# Substitutions in a minibinder against a WD repeat protein 61-like protein

The target is a WD repeat protein 61-like protein from Fungi incertae sedis.

Target sequence: MSVAYSKQGGYLASGSESGAVHVFDVASGRLVATLTGHNMPVRSLSFSPDGRFLVSASDDKRIHMYDVAHSSLVAALSGHSSWVLSVAWAPTTSGSGPVDHVASGSSDKKVKLWDIRGKSCLHTFDGHADQVWGVAYNEDGTRLASVSDDKSIRIYSCK

Starting binder: PSELTVVDLDLTPEEVEEFRRDYPFLRGVKDPRELDREIMRIALREFVETGGQLDRDRYRIRQ

A model of the two together, with the target as the first chain:
Amino acid sequence: MSVAYSKQGGYLASGSESGAVHVFDVASGRLVATLTGHNMPVRSLSFSPDGRFLVSASDDKRIHMYDVAHSSLVAALSGHSSWVLSVAWAPTTSGSGPVDHVASGSSDKKVKLWDIRGKSCLHTFDGHADQVWGVAYNEDGTRLASVSDDKSIRIYSCK
Amino acid sequence: PSELTVVDLDLTPEEVEEFRRDYPFLRGVKDPRELDREIMRIALREFVETGGQLDRDRYRIRQ
Repeated sequence: MSVAYSKQGGYLASGSESGAVHVFDVASGRLVATLTGHNMPVRSLSFSPDGRFLVSASDDKRIHMYDVAHSSLVAALSGHSSWVLSVAWAPTTSGSGPVDHVASGSSDKKVKLWDIRGKSCLHTFDGHADQVWGVAYNEDGTRLASVSDDKSIRIYSCK
Repeated sequence: PSELTVVDLDLTPEEVEEFRRDYPFLRGVKDPRELDREIMRIALREFVETGGQLDRDRYRIRQ
């Protein structure tokens, strides 16, 4: 089971082995959305900085973007050739370019950067020699790190 | 975008013990593969919390 928390949105999300994503309002504890679309395990979840959107990574090789308030799938991103193990939404940076960038790590050994709004892959890093099971942005979104079963940590500039 | 740094997690026994001293929950992690993953999780958290940097004294950096 994978989980994500949005302090700004007040949500907690969980991804299941069935592919369903459940979203809860933290204050009330109530289920507020069941997000469908994946039919294979969800490995990773990340909320947009404002909590309005949620991205998910799955064994179905896809990344989905959901609109939380409307309980709807609004984008599906293809390009990884194996399980997507980790996904992270870039934090908002003031005054600069698109704020809807997402990074992903996969069993295909790739790290990919996505324009989630434009539904396109912006860049692929292929330096890892084994599965990439974790990605994370630094606080201002200028750098990204990836971790892999190849026992290395790679750090990237997102500028 | 570009790749800046590669950090190999090829730790000596002494380096592993330093991590276990700083993060006592690691004493319960017996599988070497899981230990490596837990240490990489710590490194990733440190990266996020320090503005995108890792401690050069603790991690070997290659070009």

All structures and binding effects described here are computed predictions, not measurements.

## Step 1: A43→Q

Binder A43, in the third helix, grazes target I153. After A43→Q, is binding predicted to be more or less avid than in the parent (the best design so far, here the starting binder)?

Result: Less avid, it seems. Q43 packs against target I153, but binder V7 and M40 lose their contacts with it. The longer, polar side chain may crowd out better hydrophobic partners.

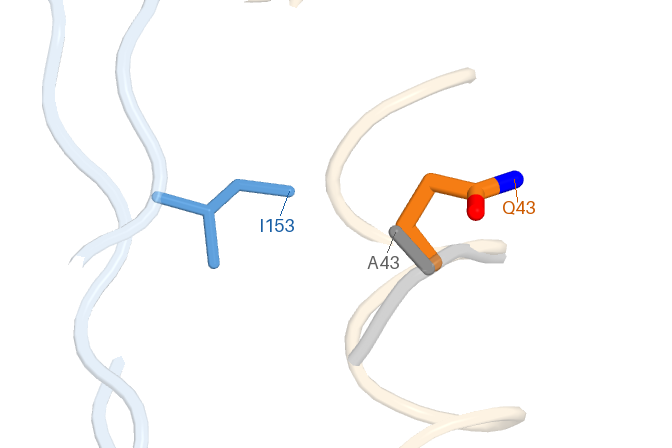
A43→Q beside target I153, with the old side chain gray, the new one orange and target residues blue. Dashes in these pictures mark polar contacts in a single prediction; some don't hold up in repeat predictions, and the text doesn't count them.

## Step 2: T5→V

Binder T5, in the first strand, packs on target I155 and hydrogen-bonds to it backbone to backbone. What is the predicted call on T5→V: keep, cut or indifferent?

Result: Indifferent; predicted binding is flat, so the parent stays. Valine resembles threonine in shape and keeps both interactions, suggesting that the hydroxyl contributes little.

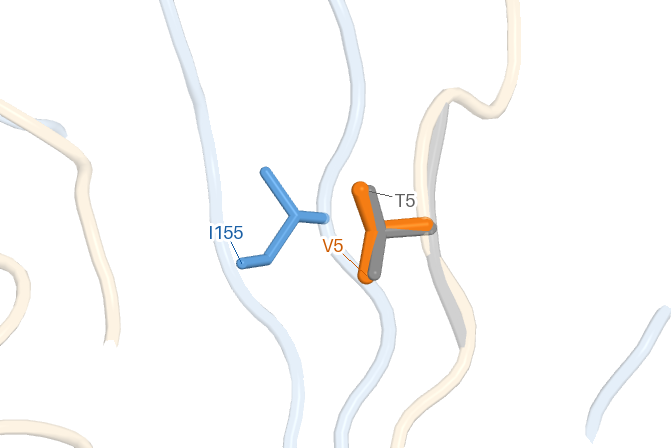
T5→V beside target I155.

## Step 3: R62→W

Binder R62, in a loop, lies near the similarly charged target R154. Would the R62→W variant be expected to bind more tightly or more loosely than the parent?

Result: Neither; it is predicted to bind about as well, and is set aside. The like-charge pairing disappears, but W62 finds no lasting partner. Contacts gained and lost elsewhere may cancel out.

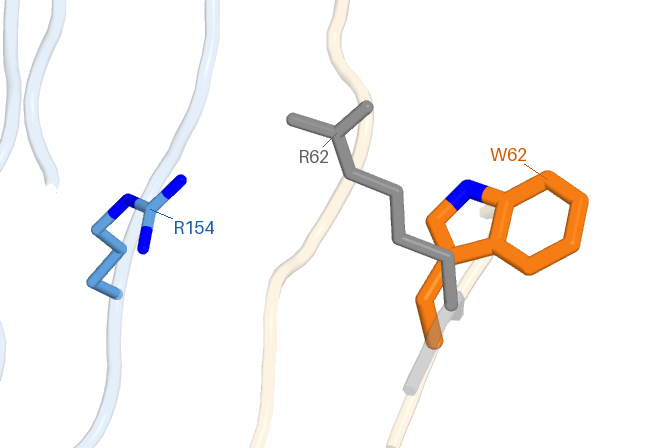
R62→W beside target R154.

## Step 4: R37→I

Binder R37, in the third helix, packs on target W133 and forms a salt bridge with target D149. Say we engineer in R37→I. Is the prediction a gain, a loss or no real change?

Result: A predicted gain, making this the new parent. I37 gives up the salt bridge but still packs on target W133, while binder D10 gains packing and a backbone hydrogen bond with target K151. A compact hydrophobic side chain may suit the tryptophan ring better than flexible arginine.

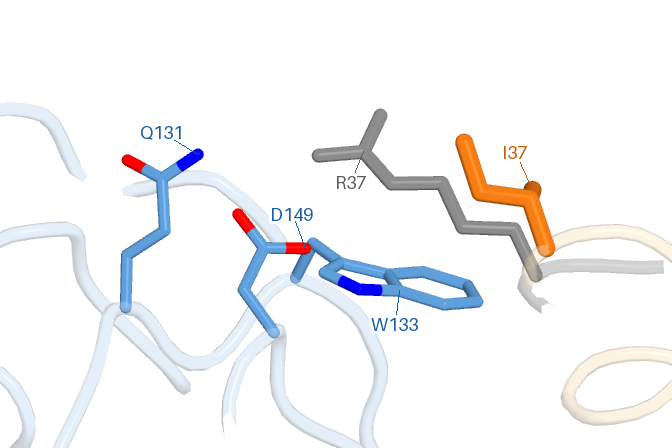
R37→I with target Q131, W133 and D149.

## Step 5: D10→Y

Binder loop residue D10 holds target K151 through packing, a backbone hydrogen bond and a salt bridge. With D10→Y, would the modelled complex be more or less stable?

Result: Much less stable in the model. Y10 retains only the packing. Neutral tyrosine cannot complement the lysine's charge, and its bulk may disturb the backbone pairing.

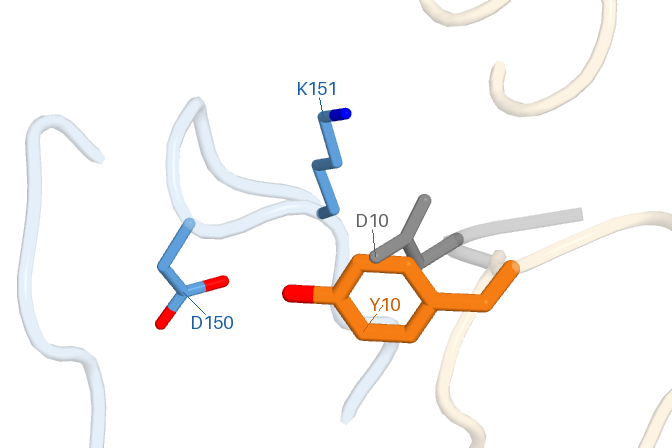
D10→Y with target D150 and K151.

## Step 6: L44→F

Binder L44, in the third helix, rests on target G134, A136, A145 and V147. True or false: L44→F strengthens predicted binding.

Result: False; predicted binding weakens. F44 also reaches target V135, S146 and I153, but binder I37 leaves target W133 and binder D10 loses its backbone bond to target K151. The ring probably displaces its neighbours, so touching more residues need not mean fitting better.

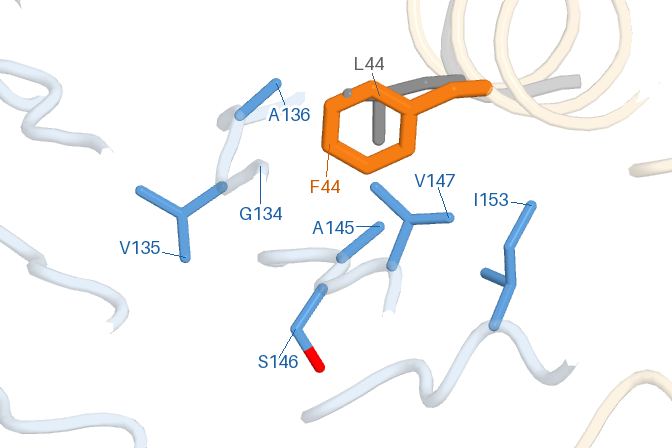
L44→F with target G134, V135, A136, A145, S146, V147 and I153.

## Step 7: T5→A

In the current parent, binder T5 meets target I155 only through a backbone hydrogen bond. After T5→A, is predicted binding more or less avid?

Result: More avid, it seems, and this becomes the parent. A5 keeps the bond, and binder L4 and V7 now pack on target I155, though some packing is lost elsewhere. Since valine made no difference earlier, removing the branched side chain may be what lets the strand settle closer.

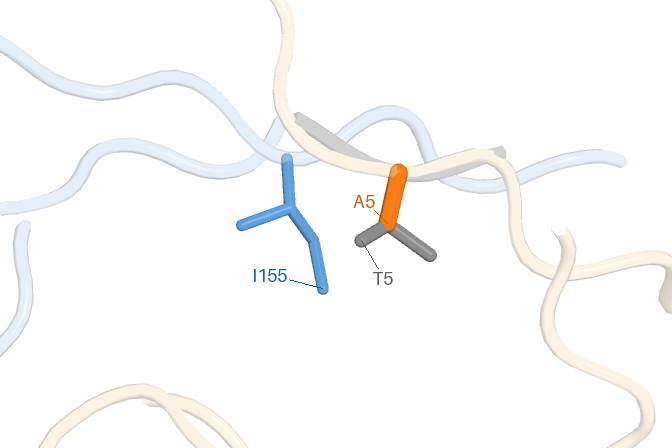
T5→A beside target I155.

## Step 8: F47→Y

Binder F47, in the third helix, packs against target N138, R143, L144, A145 and I155. Keep, cut or indifferent: how is F47→Y expected to fare?

Result: Cut; predicted binding worsens. Y47 retains only target A145 and I155, and the binder backbone at G51 and G52 loses its hydrogen bonds to target N138 and R143. The added hydroxyl probably fits poorly, shifting the ring and the following loop.

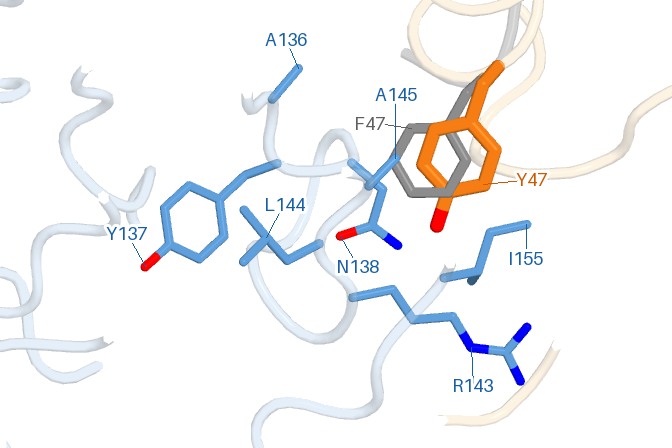
F47→Y with target A136, Y137, N138, R143, L144, A145 and I155.

## Step 9: E3→W

Binder E3, in the first strand, packs on target R154 and Y156 and forms a salt bridge with the arginine. Is the E3→W variant predicted to bind more tightly or more loosely than the parent?

Result: More loosely, by prediction. W3 touches only target Y156. Aromatic packing apparently cannot replace the charge pairing and contact with target R154.

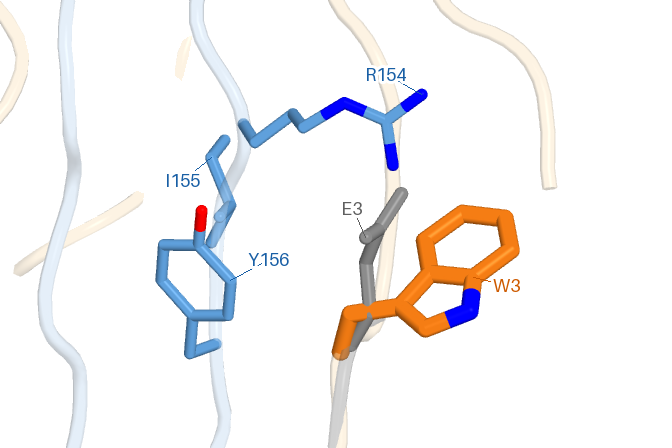
E3→W with target R154, I155 and Y156.

## Step 10: G52→Q

The backbone of binder loop residue G52 hydrogen-bonds to target R143. Suppose we introduce G52→Q. Gain, loss or no real change in computed binding?

Result: A computed loss. Q52 has no consistent target contact, and binder L4 slips off target I155. Glycine may permit a loop shape that glutamine adopts less readily.

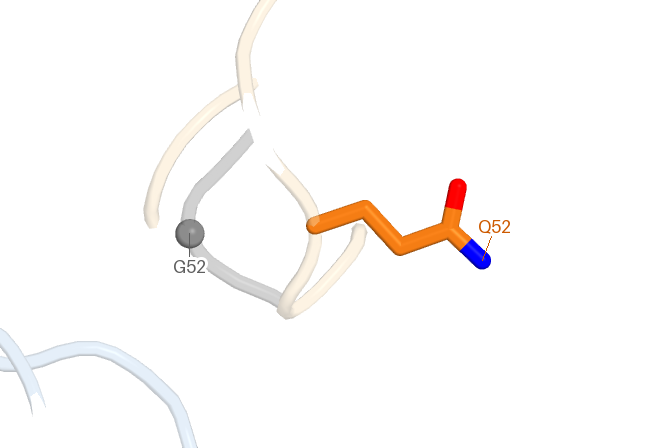
G52→Q, with the old binder overlaid on the new pose and no target residue near enough to draw.

## Step 11: S2→Y

Binder S2, in the first strand, shares a backbone hydrogen bond with target S157. If S2→Y goes in, is the complex expected to be more or less stable?

Result: About equally stable in the model, so the parent stays. Y2 keeps the bond and adds packing on target S157. The backbone likely does most of the work here.

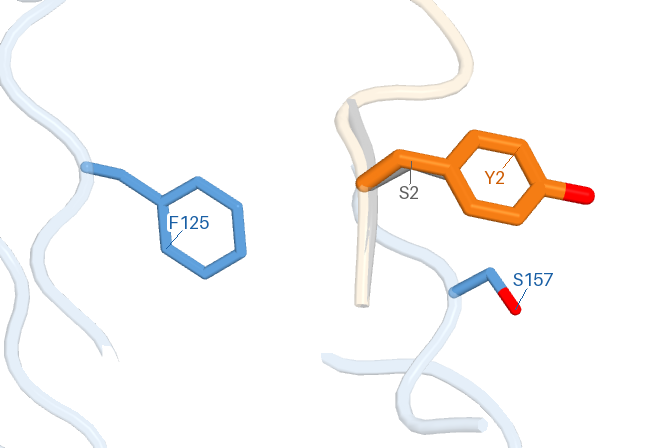
S2→Y with target F125 and S157.

## Step 12: L54→K

Binder loop residue L54 only brushes target I155. True or false: L54→K is predicted to strengthen binding.

Result: False; predicted binding gets weaker. K54 makes no persistent target contact, and target K151 loses its salt bridge with binder D10 and its packing with binder M40. Leucine may help organize the binder near this hydrophobic surface, a role that suits charged lysine poorly.

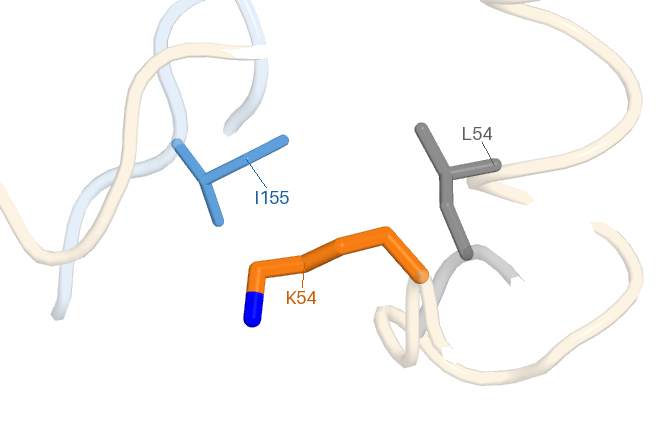
L54→K beside target I155.

## Step 13: L9→V

Binder L9, in the loop after the first strand, packs on target I153 and pairs its backbone with target K151. Does L9→V make modelled binding more or less avid?

Result: Less avid, it seems. V9 keeps both interactions, so the contacts do not explain the drop. The shorter side chain may simply fill the space less well.

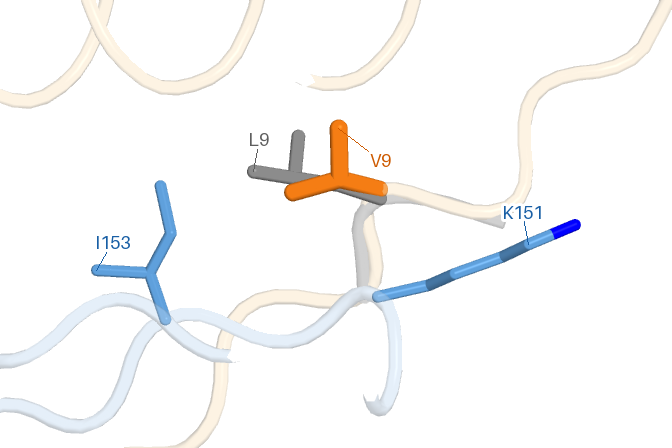
L9→V with target K151 and I153.

## Step 14: D8→G

Binder D8, in the first strand, makes only glancing contact with target K151. What call do you predict for D8→G: keep, cut or indifferent?

Result: Cut; predicted binding worsens sharply. G8 merely skims target K151 and S152, while binder V7, L9 and D10 lose packing on target I155, I153 and K151, respectively. Glycine's flexibility probably loosens this stretch of the binder.

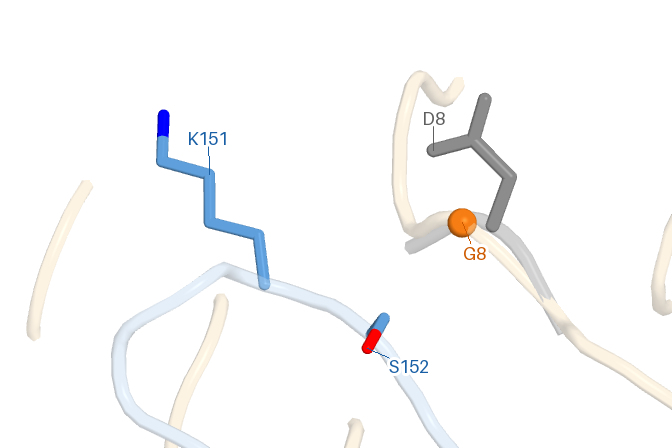
D8→G with target K151 and S152.

## Step 15: I37→L

Binder I37 lies against target W133. Should the I37→L variant bind more tightly or more loosely than the parent in the model?

Result: Neither; modelled binding is similar, and I37 stays. L37 packs on the same tryptophan, suggesting that hydrophobic character matters more here than exact branching.

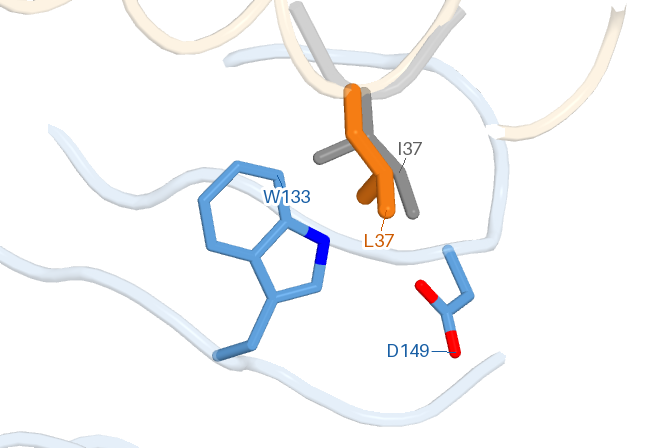
I37→L with target W133 and D149.

## Step 16: L9→W

Binder L9 still has its backbone bond to target K151 and its packing on target I153. Say we build in L9→W. Is a gain, a loss or no real change predicted?

Result: A large predicted loss. W9 keeps those interactions and also packs on target K151, but binder D10 loses its packing and salt bridge there. The bulky ring probably intrudes. Together with the valine outcome, this suggests a preference for leucine's size and shape.

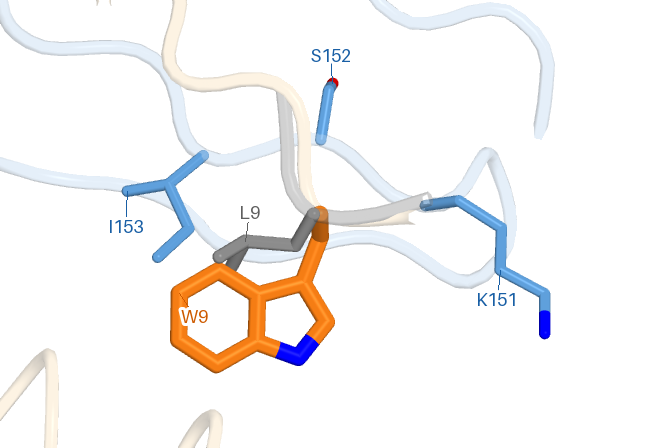
L9→W with target K151, S152 and I153.

## Step 17: P1→L

Binder P1, at the chain's tip, nestles against target L113, H123 and F125. Would P1→L make the modelled complex more or less stable?

Result: Less stable in the model. L1 keeps target L113 and F125 but trades H123 for Y156 and C158. Proline's compact, rigid ring may fit this patch better.

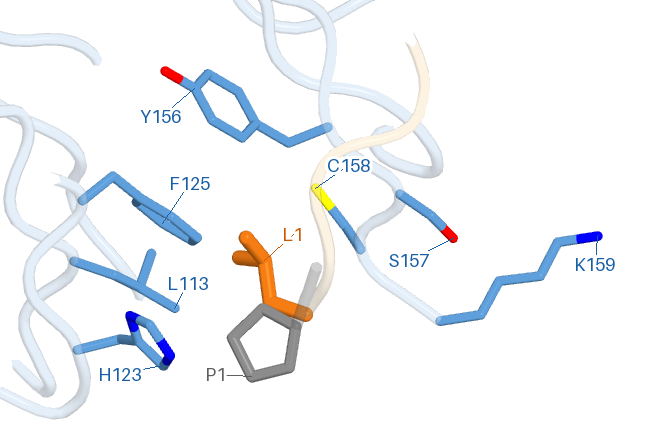
P1→L with target L113, H123, F125, Y156, S157, C158 and K159.

## Step 18: V48→D

Binder V48, in the third helix, lightly touches target A136, Y137 and E139. True or false: V48→D strengthens predicted binding.

Result: True; predicted binding improves, and the substitution is kept. D48 packs against and hydrogen-bonds to target N138, and forms a salt bridge with target R143. These polar interactions apparently outweigh the packing lost by binder L4 and V7.

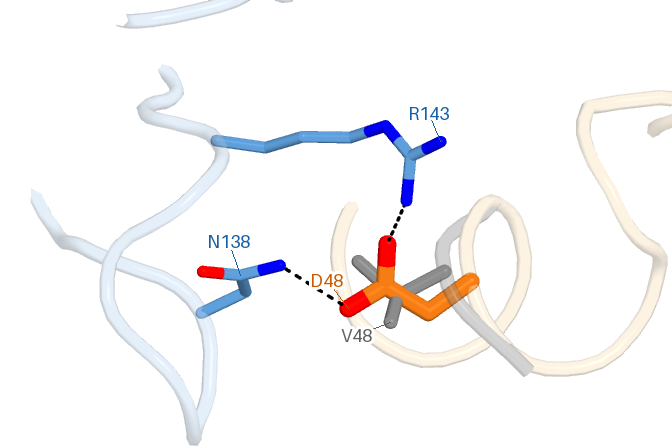
V48→D with target N138 and R143, the old binder overlaid on the new pose.

## The final design

The best design carries T5→A + R37→I + V48→D. It is predicted to bind far better than the starting binder, with a confidently modelled interface.

Final binder: PSELAVVDLDLTPEEVEEFRRDYPFLRGVKDPRELDIEIMRIALREFDETGGQLDRDRYRIRQ

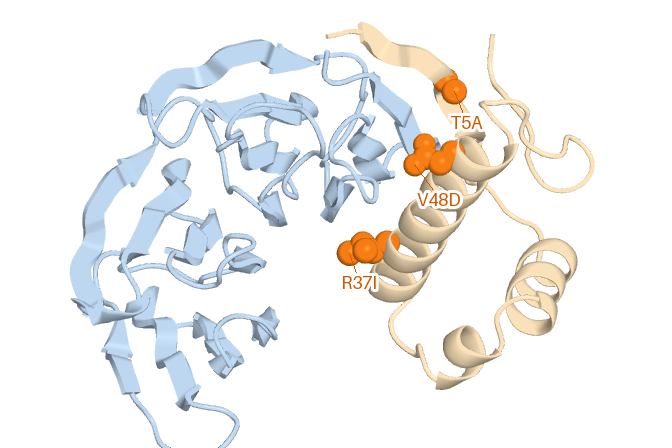
The final complex, with the target pale blue, the binder pale orange and side chains that differ from the start as orange spheres.

## What this target wants

The predictions favor a binder strand that pairs with the target backbone from K151 to S157. Along this stretch, they favor proline at binder position 1, glutamate at 3 facing target R154, small alanine at 5 and leucine at 9. Aspartate is preferred at 8 and 10, although neither makes a steady contact in the final model.

The third helix supplies hydrophobic packing through binder I37, M40, L44 and F47, with leucine also tolerated at 37. Its contacts shift in the final model, where I37 rests on target G134 and binder R33 engages target W133 and D149. At binder position 48, the predictions favor an acidic side chain that reaches target N138 and R143.

They disfavor large aromatics at binder positions 3, 9, 10 and 44, valine at 9, glycine at 8, glutamine at 43 or 52, tyrosine at 47 and lysine at 54.